The target was a bacterial plasmid stabilization protein.

Target sequence: MYKIILHKHVIKFYKKAVRDRQDRIEKAIADISENPYHGIHIKKLQGELSTMYRYRIGGVRILYEIHEEIKTVRIKVIESRGQVYK

Starting minibinder: MHPLVRRLNNIFDQRYKAVNEFFDTLDKSGIIDPDKVSDAQASFIWELTNIQIKKVKKLKKLIEEAEKQ

Every structure and outcome described here was computed, not measured.

The first step put tyrosine in place of the binder's Asp39, which formed a salt bridge with the target's Lys12, and leucine in place of Ala42, which lay against the target's Lys8. The predicted loss was large, and no reliable pose emerged. Lost charge pairing or added bulk could have been responsible.

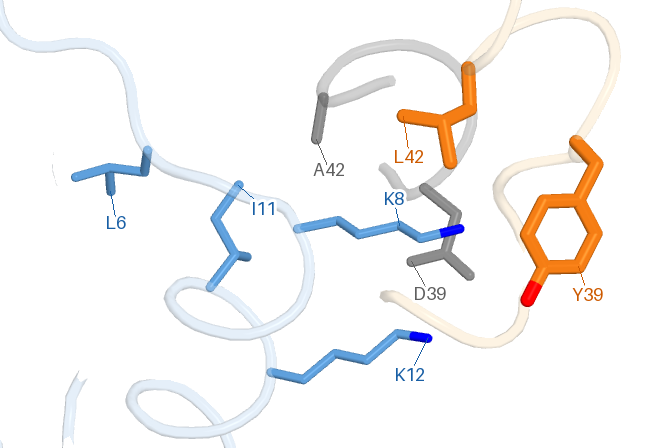
Leucine for Ala42 and tyrosine for Asp39, overlaid on the earlier pose near target Lys8 and Lys12, with old side chains gray, new ones orange and target residues blue. Each close-up shows one of several predicted models, with close polar atoms joined by dashes; a bond that most other predictions lack is treated as absent in the text.

Next came leucine in place of Tyr16, which rested on the target's Lys3 and Ile5, and glutamate in place of Asp35, which grazed its Lys15. This was far inferior by the score. The binder shifted: Leu16 met target Ile70, while Glu35 hydrogen-bonded to target Tyr14 but sat near the like-charged Glu26. Binder Asn9 lost its contacts. Either change might have displaced the pose.

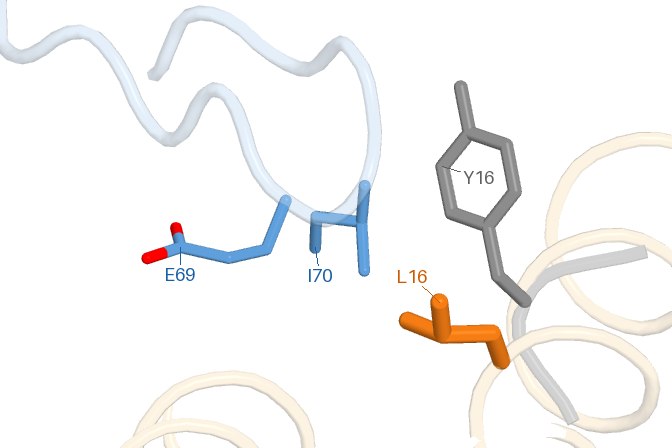
Leucine for Tyr16 near target Glu69 and Ile70, with the old binder overlaid on the new pose.

Leucine in place of Asp13 and arginine in place of Asp39 replaced the salt-bridge partners of target Lys3 and Lys12, respectively. The pair was predicted to impair binding. Leu13 still touched Lys3, but Arg39 found no lasting partner, suggesting that these positive lysines preferred acidic neighbours.

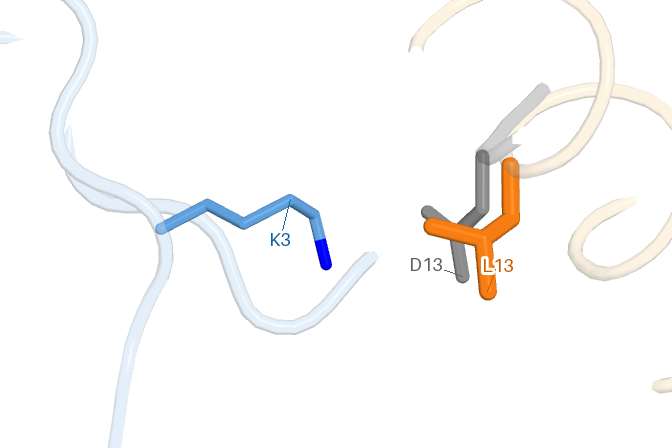
Leucine for Asp13 beside target Lys3.

Glutamate in place of Tyr16 revisited the first-helix residue covering target Lys3 and Ile5. A much weaker binder was expected, and its placement was uncertain. Although glutamate can pair with lysine, it probably could not replace the ring's broad packing surface.

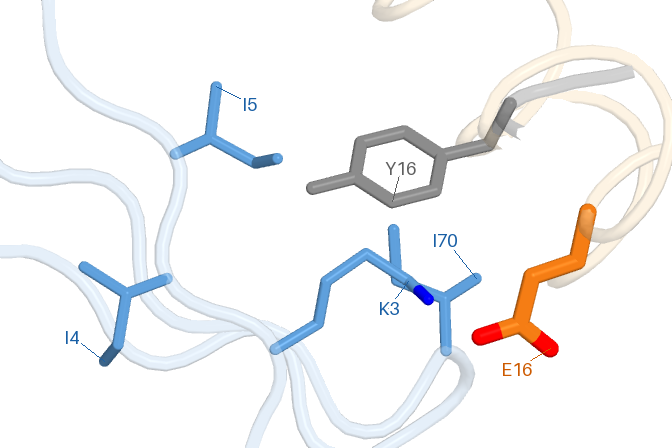
Glutamate for Tyr16, overlaid on the earlier pose near target Lys3, Ile5 and Ile70.

The following step put phenylalanine in place of Asp39, the partner of target Lys12, and tryptophan in place of Thr49, which leaned on target Arg74. A large predicted loss followed, without a dependable pose. The indole may have crowded the interface, but the missing salt bridge was another possible cause.

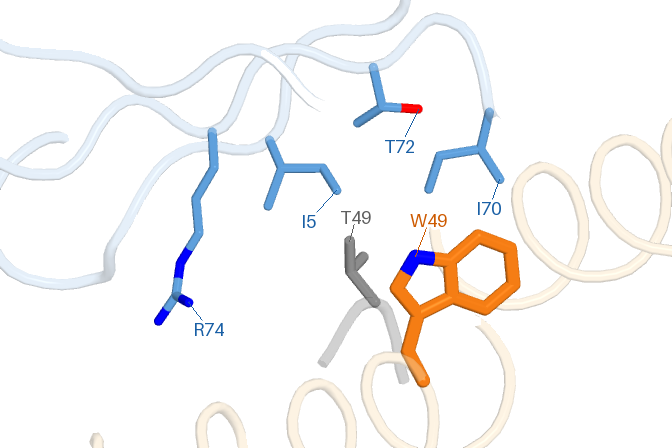
Tryptophan for Thr49 among target Ile5, Ile70, Thr72 and Arg74.

Valine in place of Trp46 altered a second-helix residue that lay across the target's Ile5, Leu6, His7, Arg74, Ile75 and Lys76. This was predicted to impair binding severely, and the model could not settle on a pose. Valine was presumably too small to span these neighbouring stretches of strand.

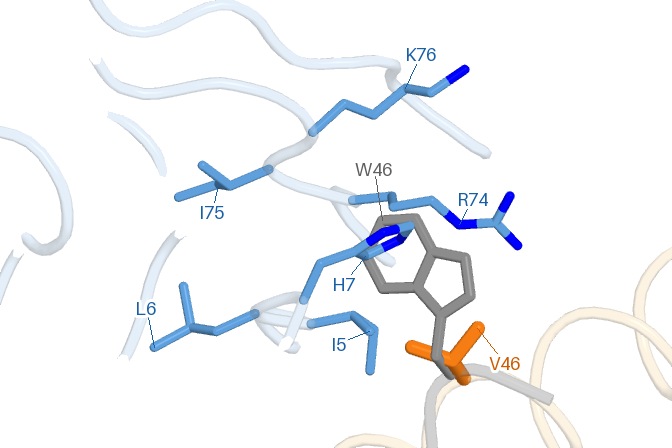
Valine for Trp46 beside target Ile5, Leu6, His7, Arg74, Ile75 and Lys76.

Threonine went in place of Asn9, which hydrogen-bonded to the backbone of Glu69 and touched Ile70, both in a target loop. The variant was far inferior by the score. Thr9 kept both interactions, and only binder Phe12's contact with target Lys3 disappeared, so the contacts did not explain a loss this large.

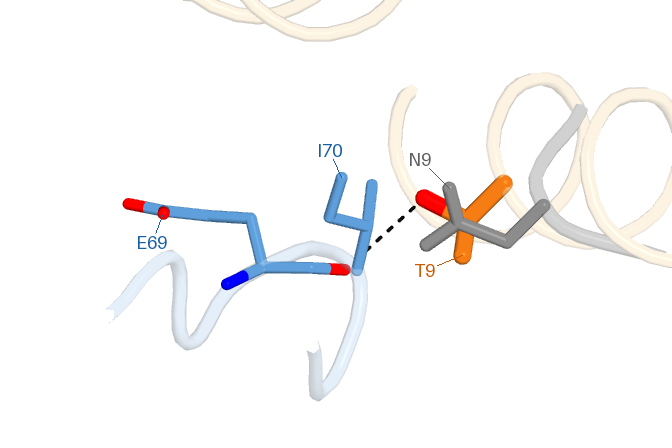
Threonine for Asn9 beside target Glu69 and Ile70.

Phenylalanine in place of Asn9, at that same loop, was combined with methionine in place of Ile53, which nestled against target His67, Ile70 and Arg74. The result was expected to bind much more weakly and had no trustworthy pose. Phenylalanine's side chain could not make the hydrogen bond, and flexible methionine may have fitted less snugly, but their effects were inseparable.

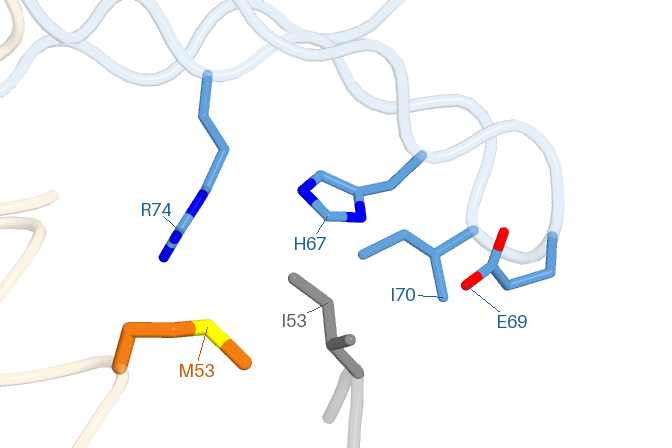
Methionine for Ile53, overlaid on the earlier pose near target His67, Glu69, Ile70 and Arg74.

Serine in place of Thr49 removed a methyl group from a residue resting against target Arg74. This was predicted to improve binding, and the variant became the incumbent. Ser49 hydrogen-bonded to Arg74, and binder Phe12 reached target Ile70. The smaller side chain may have positioned its hydroxyl more freely.

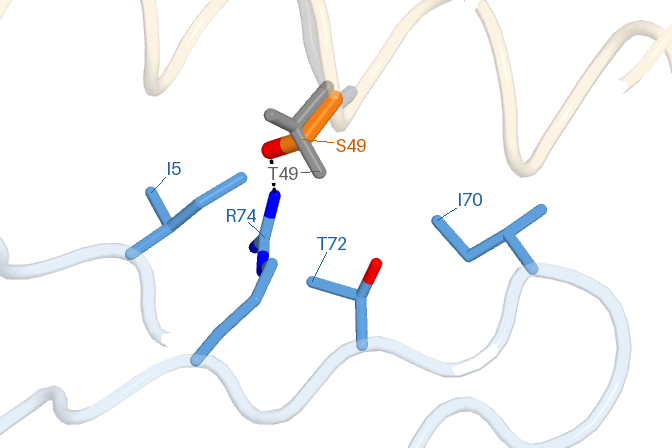
Serine for Thr49 among target Ile5, Ile70, Thr72 and Arg74.

Isoleucine then went in place of the binder's Arg15, which had no stable target contact, and leucine in place of Ile45, which sat on target Ile5. The pair gave a predicted gain, and both changes joined Ser49 in the incumbent. Ile15 made no stable contact either, Leu45 only brushed Ile5, and binder Phe12 left target Lys3 and Ile70. The contacts did not account for the gain, and neither change could be credited alone.

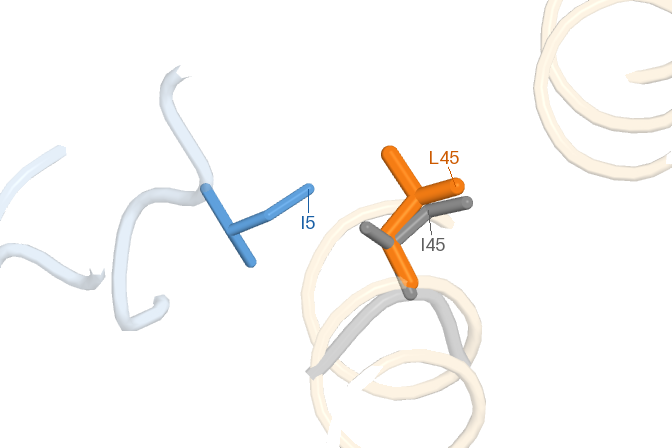
Leucine for Ile45 beside target Ile5.

Another step put aspartate in place of both Ser43, which skimmed target Lys8, and Asn50, which hydrogen-bonded to target Arg74. Predicted binding was essentially unchanged, so the incumbent stayed. Asp43 formed a salt bridge with Lys8, Asp50 formed one with Arg74, and binder Trp46 added a backbone hydrogen bond to Arg74. The cost of stripping water from the charges may have offset these interactions.

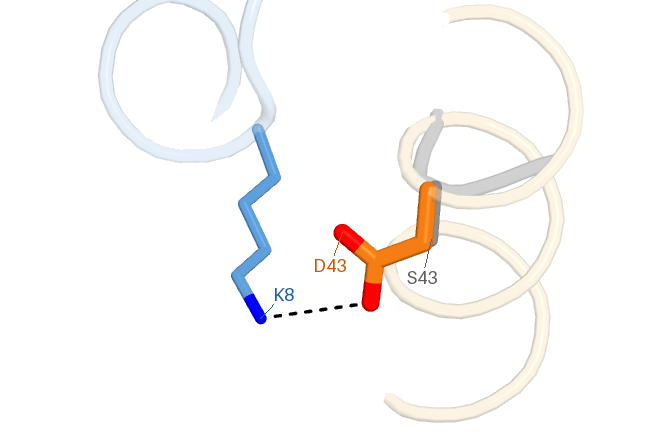
Aspartate for Ser43 beside target Lys8.

Leucine in place of Asn9 returned to the contact with target Glu69 and Ile70. It was inferior to the incumbent by the score. Leu9 still touched Ile70 but lost the hydrogen bond to Glu69's backbone, while binder Trp46 gained a backbone hydrogen bond to target Arg74. Since threonine had kept the Glu69 bond and still fared badly, asparagine's particular shape probably mattered too.

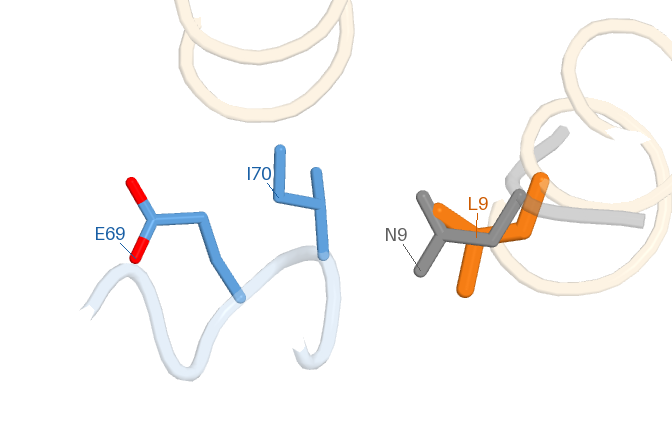
Leucine for Asn9 beside target Glu69 and Ile70.

Aspartate in place of Ser43, at the fringe of target Lys8, was then tried alone. It was about level with the incumbent by the score and was not kept. Asp43 again lay against Lys8 and formed a salt bridge, which evidently added little.

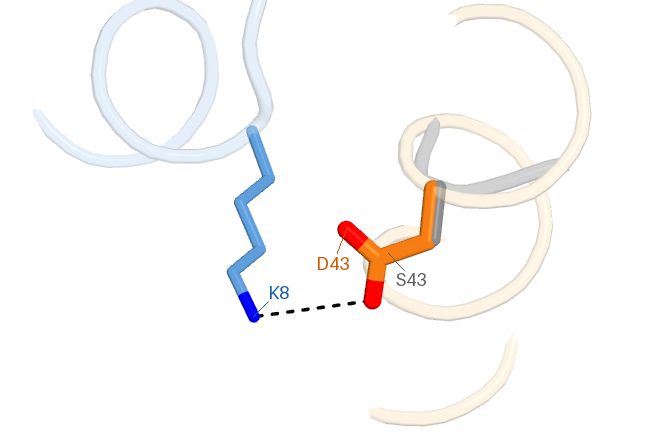
The lone change of Ser43 to aspartate, beside target Lys8.

Tyrosine in place of Trp46 put a smaller ring on the target patch formed by Ile5 through His7 and Arg74 through Lys76. A weaker binder was expected. Tyr46 retained Ile5, His7 and Arg74 but lost Leu6, Ile75 and Lys76. Together with the larger predicted loss for valine, this suggested that the site rewarded broad aromatic coverage.

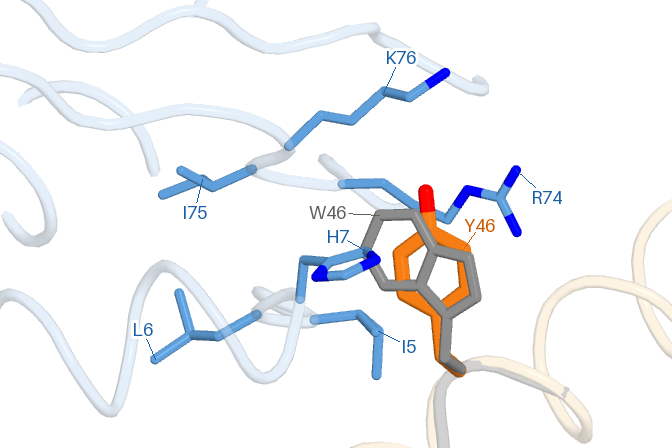
Tyrosine for Trp46 beside target Ile5, Leu6, His7, Arg74, Ile75 and Lys76.

Lysine went in place of the binder's Arg6, a first-helix residue with no persistent target contact. Predicted binding hardly moved, and the incumbent remained. Lys6 found no partner either, consistent with a charge-preserving change outside the interface.

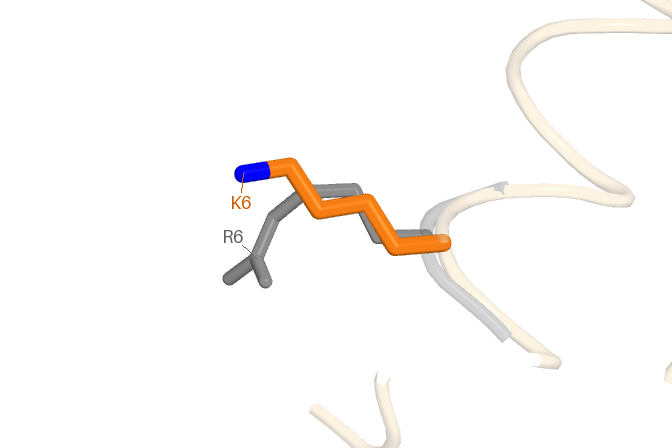
Lysine for Arg6, with no target residue close enough to be drawn.

Leucine in place of Ala42, against target Lys8, was paired with tyrosine in place of Asn50, the hydrogen-bond partner of target Arg74. The predicted loss was large. Leu42 met target Ile11 instead, and Tyr50 scarcely reached Arg74. The binder's first helix gained contacts, but along its second, Ser38, Asp39 and Trp46 lost their hold on target Lys15, Lys12 and Ile5, respectively. Added bulk at either position may have pried that helix away.

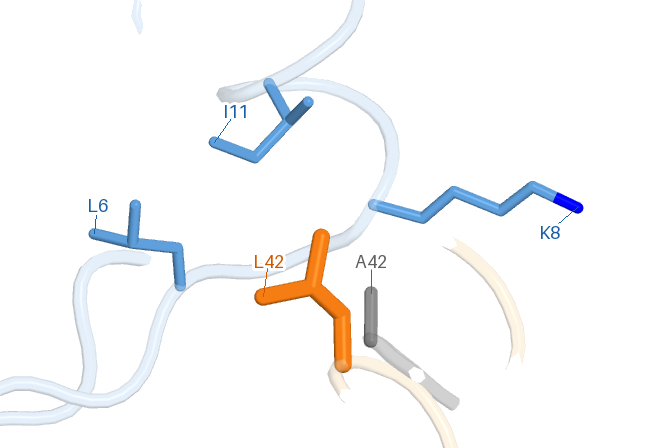
Leucine for Ala42 near target Leu6, Lys8 and Ile11.

The best design overall carried isoleucine in place of Arg15, leucine in place of Ile45 and serine in place of Thr49. It was superior to the start by the score, and its interface was predicted with confidence.

Final minibinder: MHPLVRRLNNIFDQIYKAVNEFFDTLDKSGIIDPDKVSDAQASFLWELSNIQIKKVKKLKKLIEEAEKQ

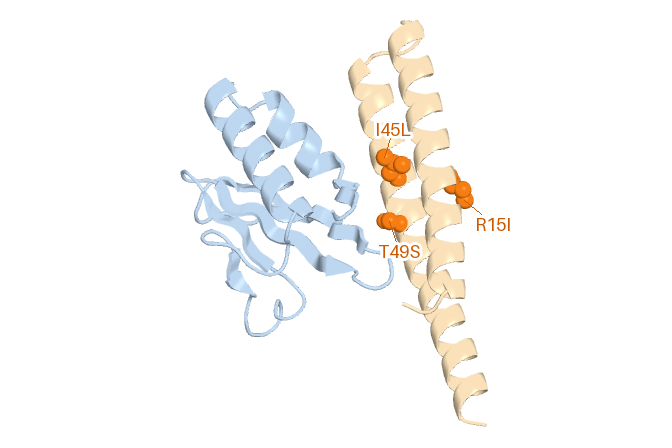
The final complex, with the target pale blue, the binder pale orange and the changed side chains as orange spheres.

Against this target, the predictions favored tryptophan at binder position 46, spanning the target's strands, and a small hydroxyl side chain at 49 to hydrogen-bond with target Arg74. On the first helix, they favored tyrosine at 16 against target Lys3 and asparagine at 9 against the Glu69–Ile70 loop. Binder position 50 accepted asparagine or, alongside Asp43, aspartate.

Less certainly, because these changes came only in pairs, they favored aspartates at binder positions 13 and 39 facing target Lys3 and Lys12, a small residue at 42, isoleucine at 53, and Ile15 together with Leu45. The changes to avoid were shrinking Trp46, replacing Asn9 or Tyr16, and probably adding bulk at 39, 42, 49 or 50. Extra salt bridges to target Lys8 and Arg74 brought no predicted benefit.